# Tuning a minibinder against thiol peroxidase

The target is a bacterial thiol peroxidase.

Target sequence: MAKITLKGNEINTSGELPAVGSTAPDFKMVKADLSVANLGSFGKKKVLNIFPSIDTGTCAMSVRQFNKMAAELNDVTVLCVSKDLPFAQKRFCGAEGLDKVETVSVFNSDFAKSYGLEILDGPLAGLCSRSVVILDENNKVIYTQQVTETADEPDYDAVLKALS

Starting binder sequence: HKGFKSREEFMEVGEEQWQFMMFLIKEAGKDVEEFKKYRPEFDKYAEEIYEKYKNSKELSAQMILNVNLRPFREKIKKEFGVNV

This is the structural model for those sequences.
């Protein structure tokens, strides 16, 4: 169980992010075209940009920043993971012209619990806490970042370093 | 946009939630007609959630419904074996 904050107020997550060196738990996801995928659907190194909802400014900014980062990377898939419905994710990416990342919905998936990142209390209870997880081609965890203040953006430079 | 402007906007998002639940039931190969019988209970939850949060200025209808429909979703998981 990790302690994080929402606008300075302490809230708890369901556990800890998967350990570096471990095999990441698989999870079901729904893509913007409503097709179903899992980690095996993506054969490259994966950056999981994880956040509470695309409907917030910080989450939207993170998607834009990872889209920019993804444009400079080869052999990396950037997945923007949230419990938003695929309809909302598609509207956001369509309106923003973001075509270097892929949004995936884990709405009513075990993902947040299995990755230890489900928010347990406060107005965002049940949603994904802000995190970054990088998986290699075999879905081994090579980097994690738990963002302590939910309103803060992730450390993008640390993510980029972990990919080099 | 962080809030919602009307009951109609909120219930349109609720309908989106319901349609996605039906999609998930169908994709799992479960009885969609049996699931439809839960619509009155879903509507009761949606109304109660709306009344509680109708003055919210910080969270979207999607965020509010995603958080507060969890008891209904747990019931459907028990009854159908499907995460909706």

All structures here are computed models of target and binder, and all binding outcomes are predictions drawn from them, not measurements.

## Trial 1: N66->R

What happens to affinity for the target when N66->R is introduced into the binder's helix 3?

Result: Predicted affinity falls sharply. Binder N66 hydrogen-bonds to the backbone of target K83 and rests against target F107. Arginine still meets F107 and reaches target L127, but loses the hydrogen bond, suggesting that a short amide fits better. N66 stays.

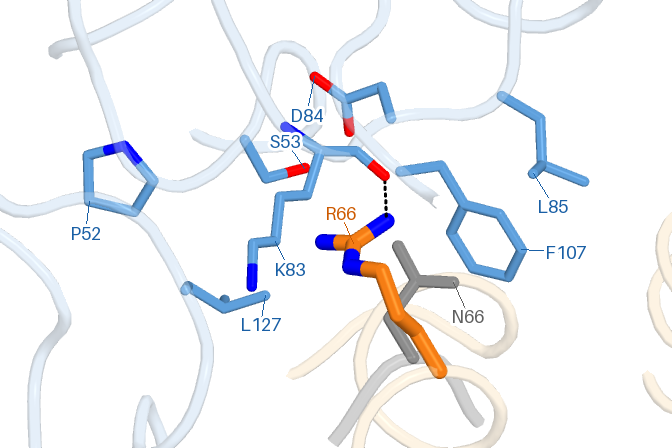
N66->R near target K83, F107 and L127, with the old side chain gray, the new one orange and target residues blue. Here and below, any dashes link polar atoms that lie close in one sampled model; only those that persist from model to model count as bonds in the text.

## Trial 2: R70->E

What happens to binding in the R70->E variant?

Result: It is predicted to go down. R70, in binder helix 3, lies against target A125. Glutamate, shorter and oppositely charged, finds no lasting contact, so R70 is kept.

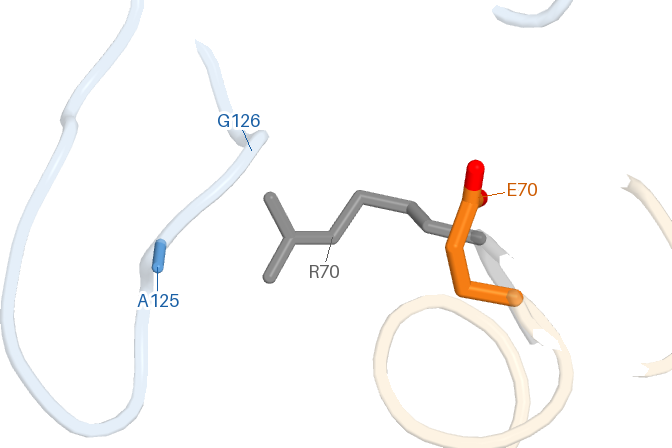
R70->E beside target A125 and G126.

## Trial 3: S60->H

Would the S60->H variant be a stronger or a weaker candidate for binding the target?

Result: Much weaker, the prediction says. Binder loop residue S60 hydrogen-bonds to target D55. Histidine bonds to that residue's backbone instead, and binder M63 loses its contact with D55. The ring probably crowds a spot suited to a small hydroxyl, and S60 remains.

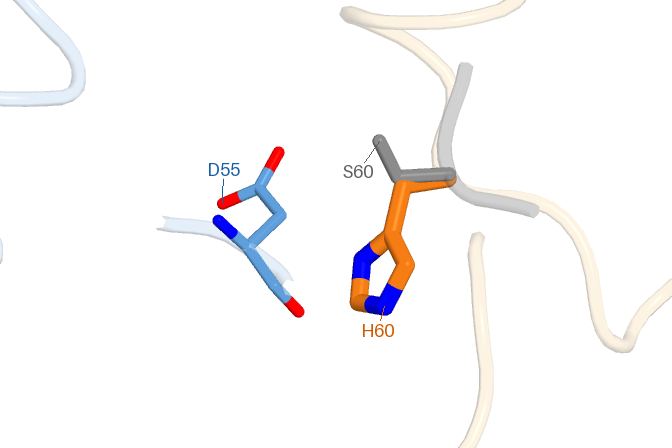
S60->H beside target D55.

## Trial 4: M63->Y + V67->I

What happens to affinity when M63->Y + V67->I is introduced into the binder's helix 3?

Result: Computed affinity falls. Binder M63 covers target S53, D55 and T56, while V67 meets target L124 and L127. Tyrosine shifts to those leucines and bonds to the backbone of target P123, leaving isoleucine to graze P123 and A125. Binder E58 also loses its salt bridge to target K7. New contacts at binder F23 and R70 apparently do not compensate. Neither substitution can be blamed alone, and both are dropped.

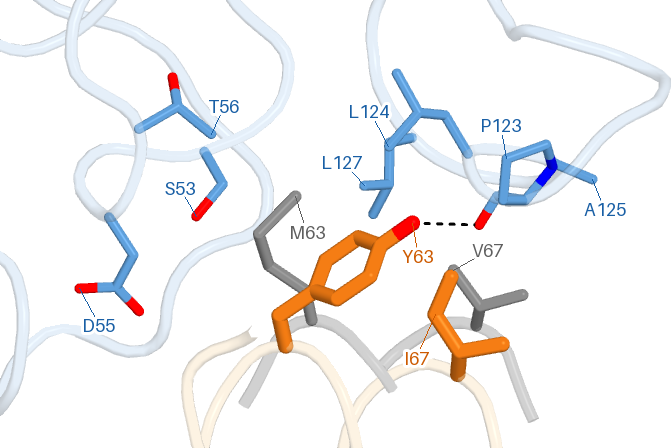
M63->Y + V67->I among target S53, D55, T56, P123, L124 and L127.

## Trial 5: R70->Y

What happens to binding in the R70->Y variant?

Result: Modeled binding goes down. Like glutamate, tyrosine gives up the contact with target A125 and finds no stable replacement. With an acid and an aromatic both falling short, arginine's flexible reach or positive charge may be what matters. R70 stays.

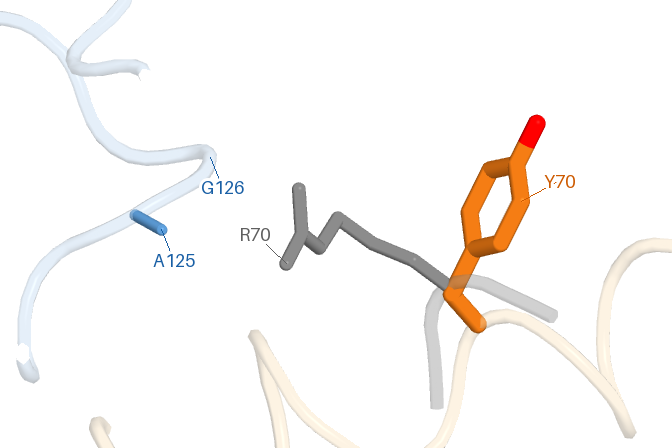
R70->Y near target A125 and G126.

## Trial 6: E16->V + Q62->L

Would the E16->V + Q62->L variant be a stronger or a weaker candidate?

Result: Far weaker, by prediction. E16, in binder helix 1, touches target F87 and forms a salt bridge with target R91. Q62, in helix 3, hydrogen-bonds to target D55, D84 and the L85 backbone. Nonpolar side chains cannot make these polar links, a plausible cause, but the variant cannot be placed reliably on the target, so its contacts are unknown. Both substitutions are discarded.

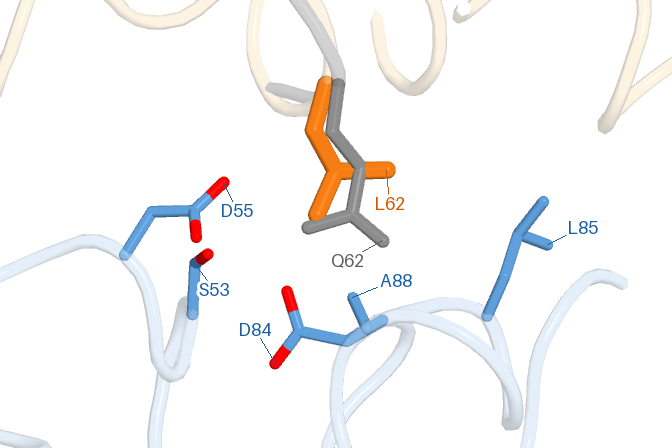
Q62->L, with the variant laid onto the earlier design's pose, near target D55, D84 and L85.

## Trial 7: E58->H

What happens to affinity when E58->H is introduced into the binder?

Result: Predicted affinity falls. Loop residue E58 forms a salt bridge with target K7. Histidine lacks the negative charge and holds no consistent contact, which likely explains the drop. The starting design is still the best design so far.

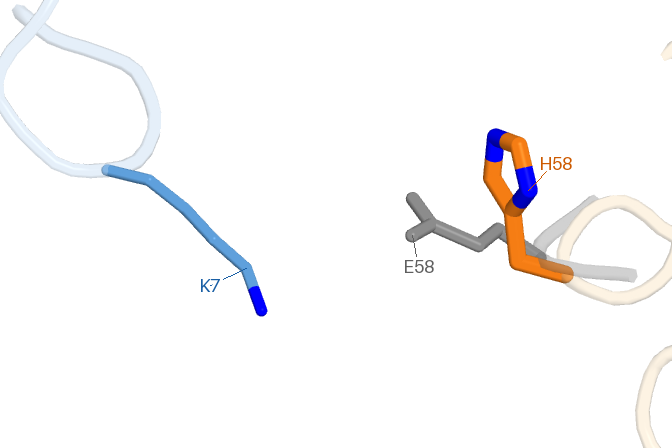
E58->H beside target K7.

## Trial 8: F20->W + F23->Y

What happens to binding in the F20->W + F23->Y variant?

Result: It is expected to go down. In binder helix 1, F20 nestles among target L85, P86, F87 and F107, and F23 leans on target L34. Tryptophan gains a hydrogen bond to target N108 but loses P86 and F107, while tyrosine loses L34. This nonpolar surface seems to prefer the phenylalanine pair to larger, more polar rings, and that pair stays.

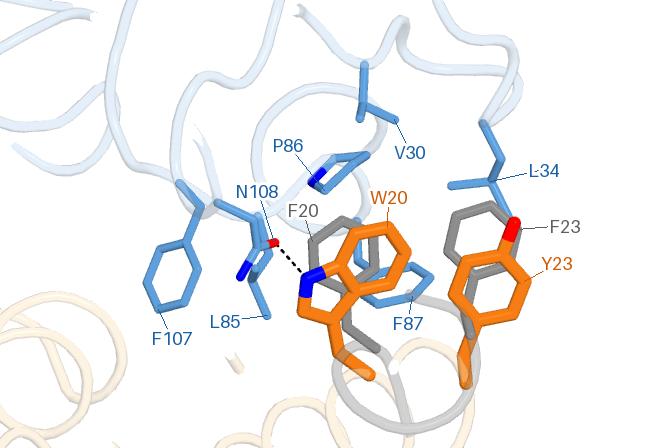
F20->W + F23->Y with target L34, L85, P86, F87, F107 and N108.

## Trial 9: V67->R + V84->Q

Would the V67->R + V84->Q variant be a stronger or a weaker candidate?

Result: Stronger, the prediction says. At binder position 67, arginine trades valine's packing against target L124 and L127 for a light brush with G122 and A125. At the binder's C-terminus, V84 only skims target F107, whereas the longer, polar glutamine settles against target D110.

Elsewhere, binder F23 and R70 gain contacts, while Q17, E58 and N66 lose their links to target L85, K7 and K83, respectively. This trial alone cannot assign the credit. Both substitutions are carried forward.

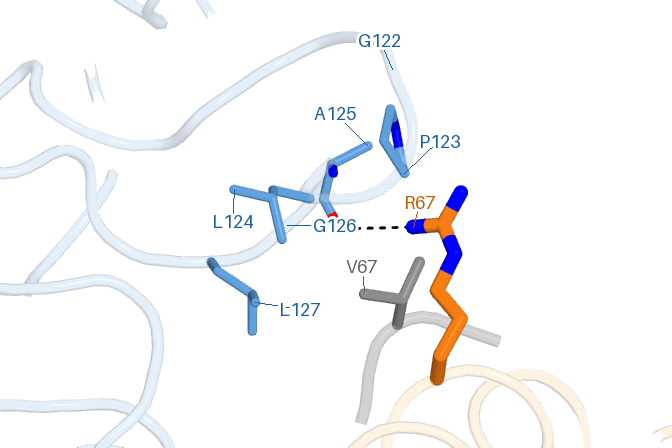
V67->R near target G122, L124, A125 and L127.

## Trial 10: Q17->F

What happens to affinity when Q17->F is introduced into the binder's helix 1?

Result: Computed affinity rises. In the best design so far, Q17 rests on target F107. Phenylalanine spans both F107 and L85, plausibly a better match for these hydrophobic side chains. Binder L24 now reaches F107 too, and binder N66 regains its bond to the target K83 backbone. F17 is adopted.

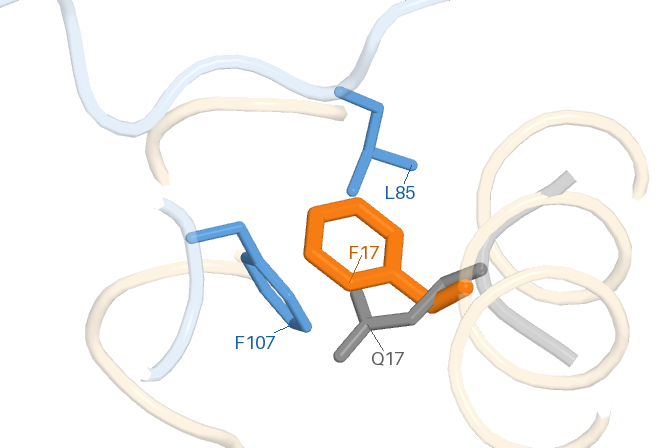
Q17->F beside target L85 and F107.

## Trial 11: R67->V

What happens to binding in the R67->V variant?

Result: It is predicted to go up. In the model of the best design so far, binder R67 touches target P123 and bonds to the G122 and P123 backbones. Valine exchanges these for nonpolar packing against target L124 and L127. Binder N66 also gains contact with L127, and binder R70 with target A125 and G126.

Valine is restored. Its advantage suggests that V84->Q drove the gain in trial 9, although that substitution is not tested alone.

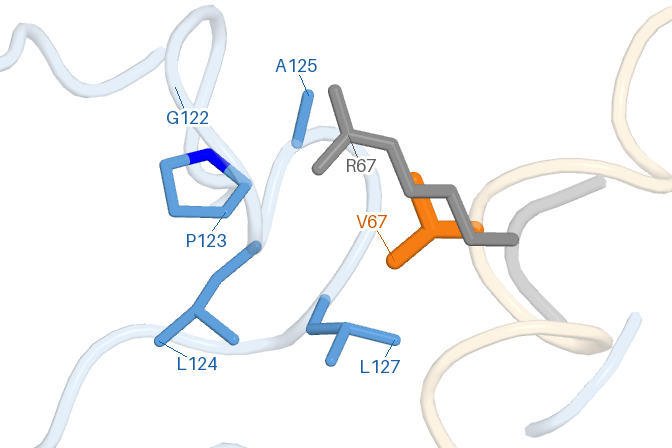
R67->V near target G122, P123, L124 and L127.

## Trial 12: F23->W

Would the F23->W variant be a stronger or a weaker candidate?

Result: Neither; it is predicted to be about equivalent. The larger ring keeps target L34 and adds target V30, but binder Q84 loses a backbone-to-backbone hydrogen bond with target N108. The changes may cancel out, and F23 is retained.

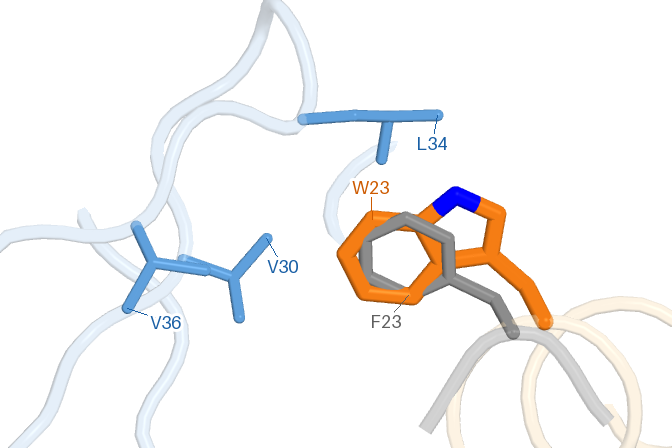
F23->W beside target V30, L34 and V36.

## Trial 13: H1->R + Q62->T

What happens to affinity when H1->R + Q62->T is introduced into the binder?

Result: Modeled affinity falls. At the binder's N-terminus, histidine and arginine both lie against target D55. Threonine at 62 keeps a hydrogen bond to D55 but loses those to target D84 and the L85 backbone. Its shorter reach is a plausible cause, though the pairing leaves that unproven. Neither substitution is kept.

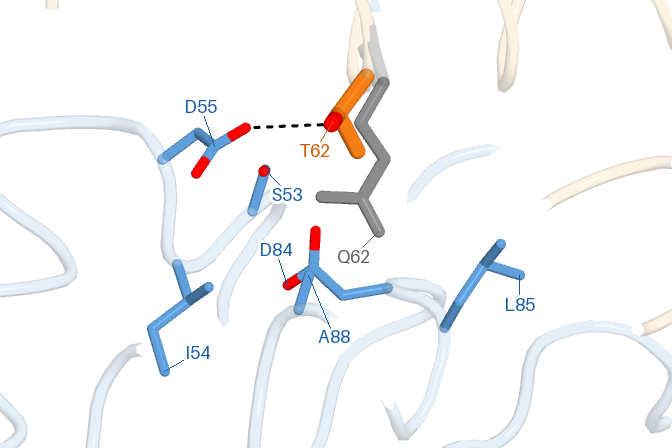
Q62->T among target D55, D84 and L85.

## Trial 14: F20->A

What happens to binding in the F20->A variant?

Result: It is expected to go down. Binder F20 now contacts target V30, L85, P86, F87 and F107, of which alanine keeps only L85 and F107. Binder M21, L24 and N66 also lose touch with F107, so the ring appears both to fill this patch and to seat its neighbors. F20 remains.

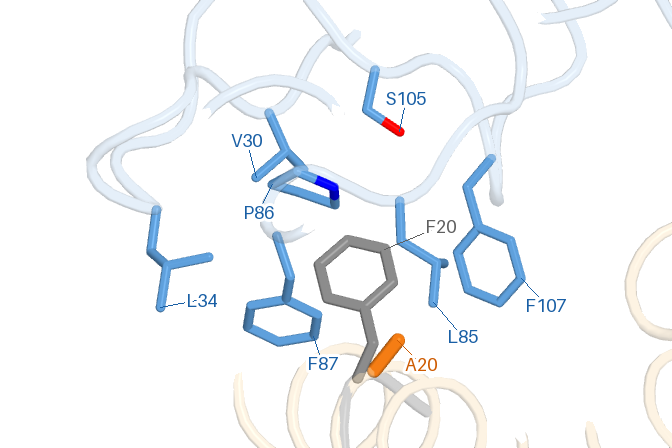
F20->A with target V30, L85, P86, F87 and F107.

## Trial 15: F17->K + E27->D

Would the F17->K + E27->D variant be a stronger or a weaker candidate?

Result: Weaker, by prediction. Lysine at binder position 17 keeps target L85 but loses target F107. Farther along helix 1, either acid at 27 only grazes target V36. Binder L24 and R73 lose links to F107, and binder N66 to target L127. A charge on the hydrophobic patch may be responsible, but the two effects are not separated. Both substitutions are set aside.

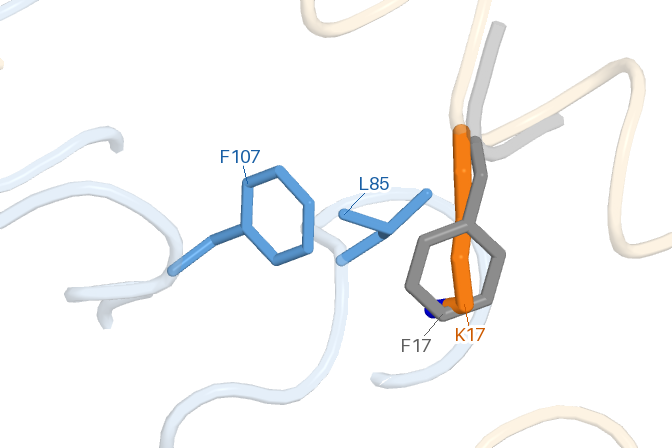
F17->K beside target L85 and F107.

## The final design: Q17->F + V84->Q

The best design overall comes from trial 11. It is predicted to bind far better than the start, and its interface is modeled with confidence. In this model, binder Q84 lies along target V106, N108 and S109 and hydrogen-bonds to the backbones of target S105, F107 and N108.

Final binder sequence: HKGFKSREEFMEVGEEFWQFMMFLIKEAGKDVEEFKKYRPEFDKYAEEIYEKYKNSKELSAQMILNVNLRPFREKIKKEFGVNQ

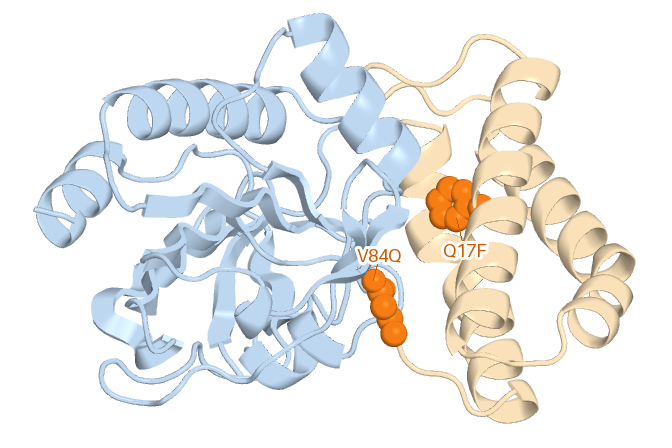
The final complex, with the target pale blue, the binder pale orange and the side chains from Q17->F + V84->Q as orange spheres.

## What this target wants from a binder

The predictions favor hydrophobic cover over target L85, P86, F87 and F107, supplied by phenylalanines at binder positions 17 and 20 with support from M21 and L24. Binder position 23 accepts phenylalanine or tryptophan against target L34, while a compact valine at 67 suits target L124 and L127.

Around that core, they favor polar side chains of matching reach: binder S60 at target D55, Q62 bridging target D55 and D84, N66 at the target K83 backbone, and Q84 along the target backbone near F107. They also favor keeping binder M63 against target S53, D55 and T56, R70 against target A125, and E16 paired with target R91.

They disfavor histidine at binder position 58 or 60, arginine at 66 or 67, glutamate or tyrosine at 70, and alanine at 20. Paired substitutions also caution, less directly, against shortening Q62 or making it nonpolar, placing lysine at 17, and enlarging F20 or M63. A new hydrogen bond is no guarantee of better predicted binding when nonpolar packing is lost along the way.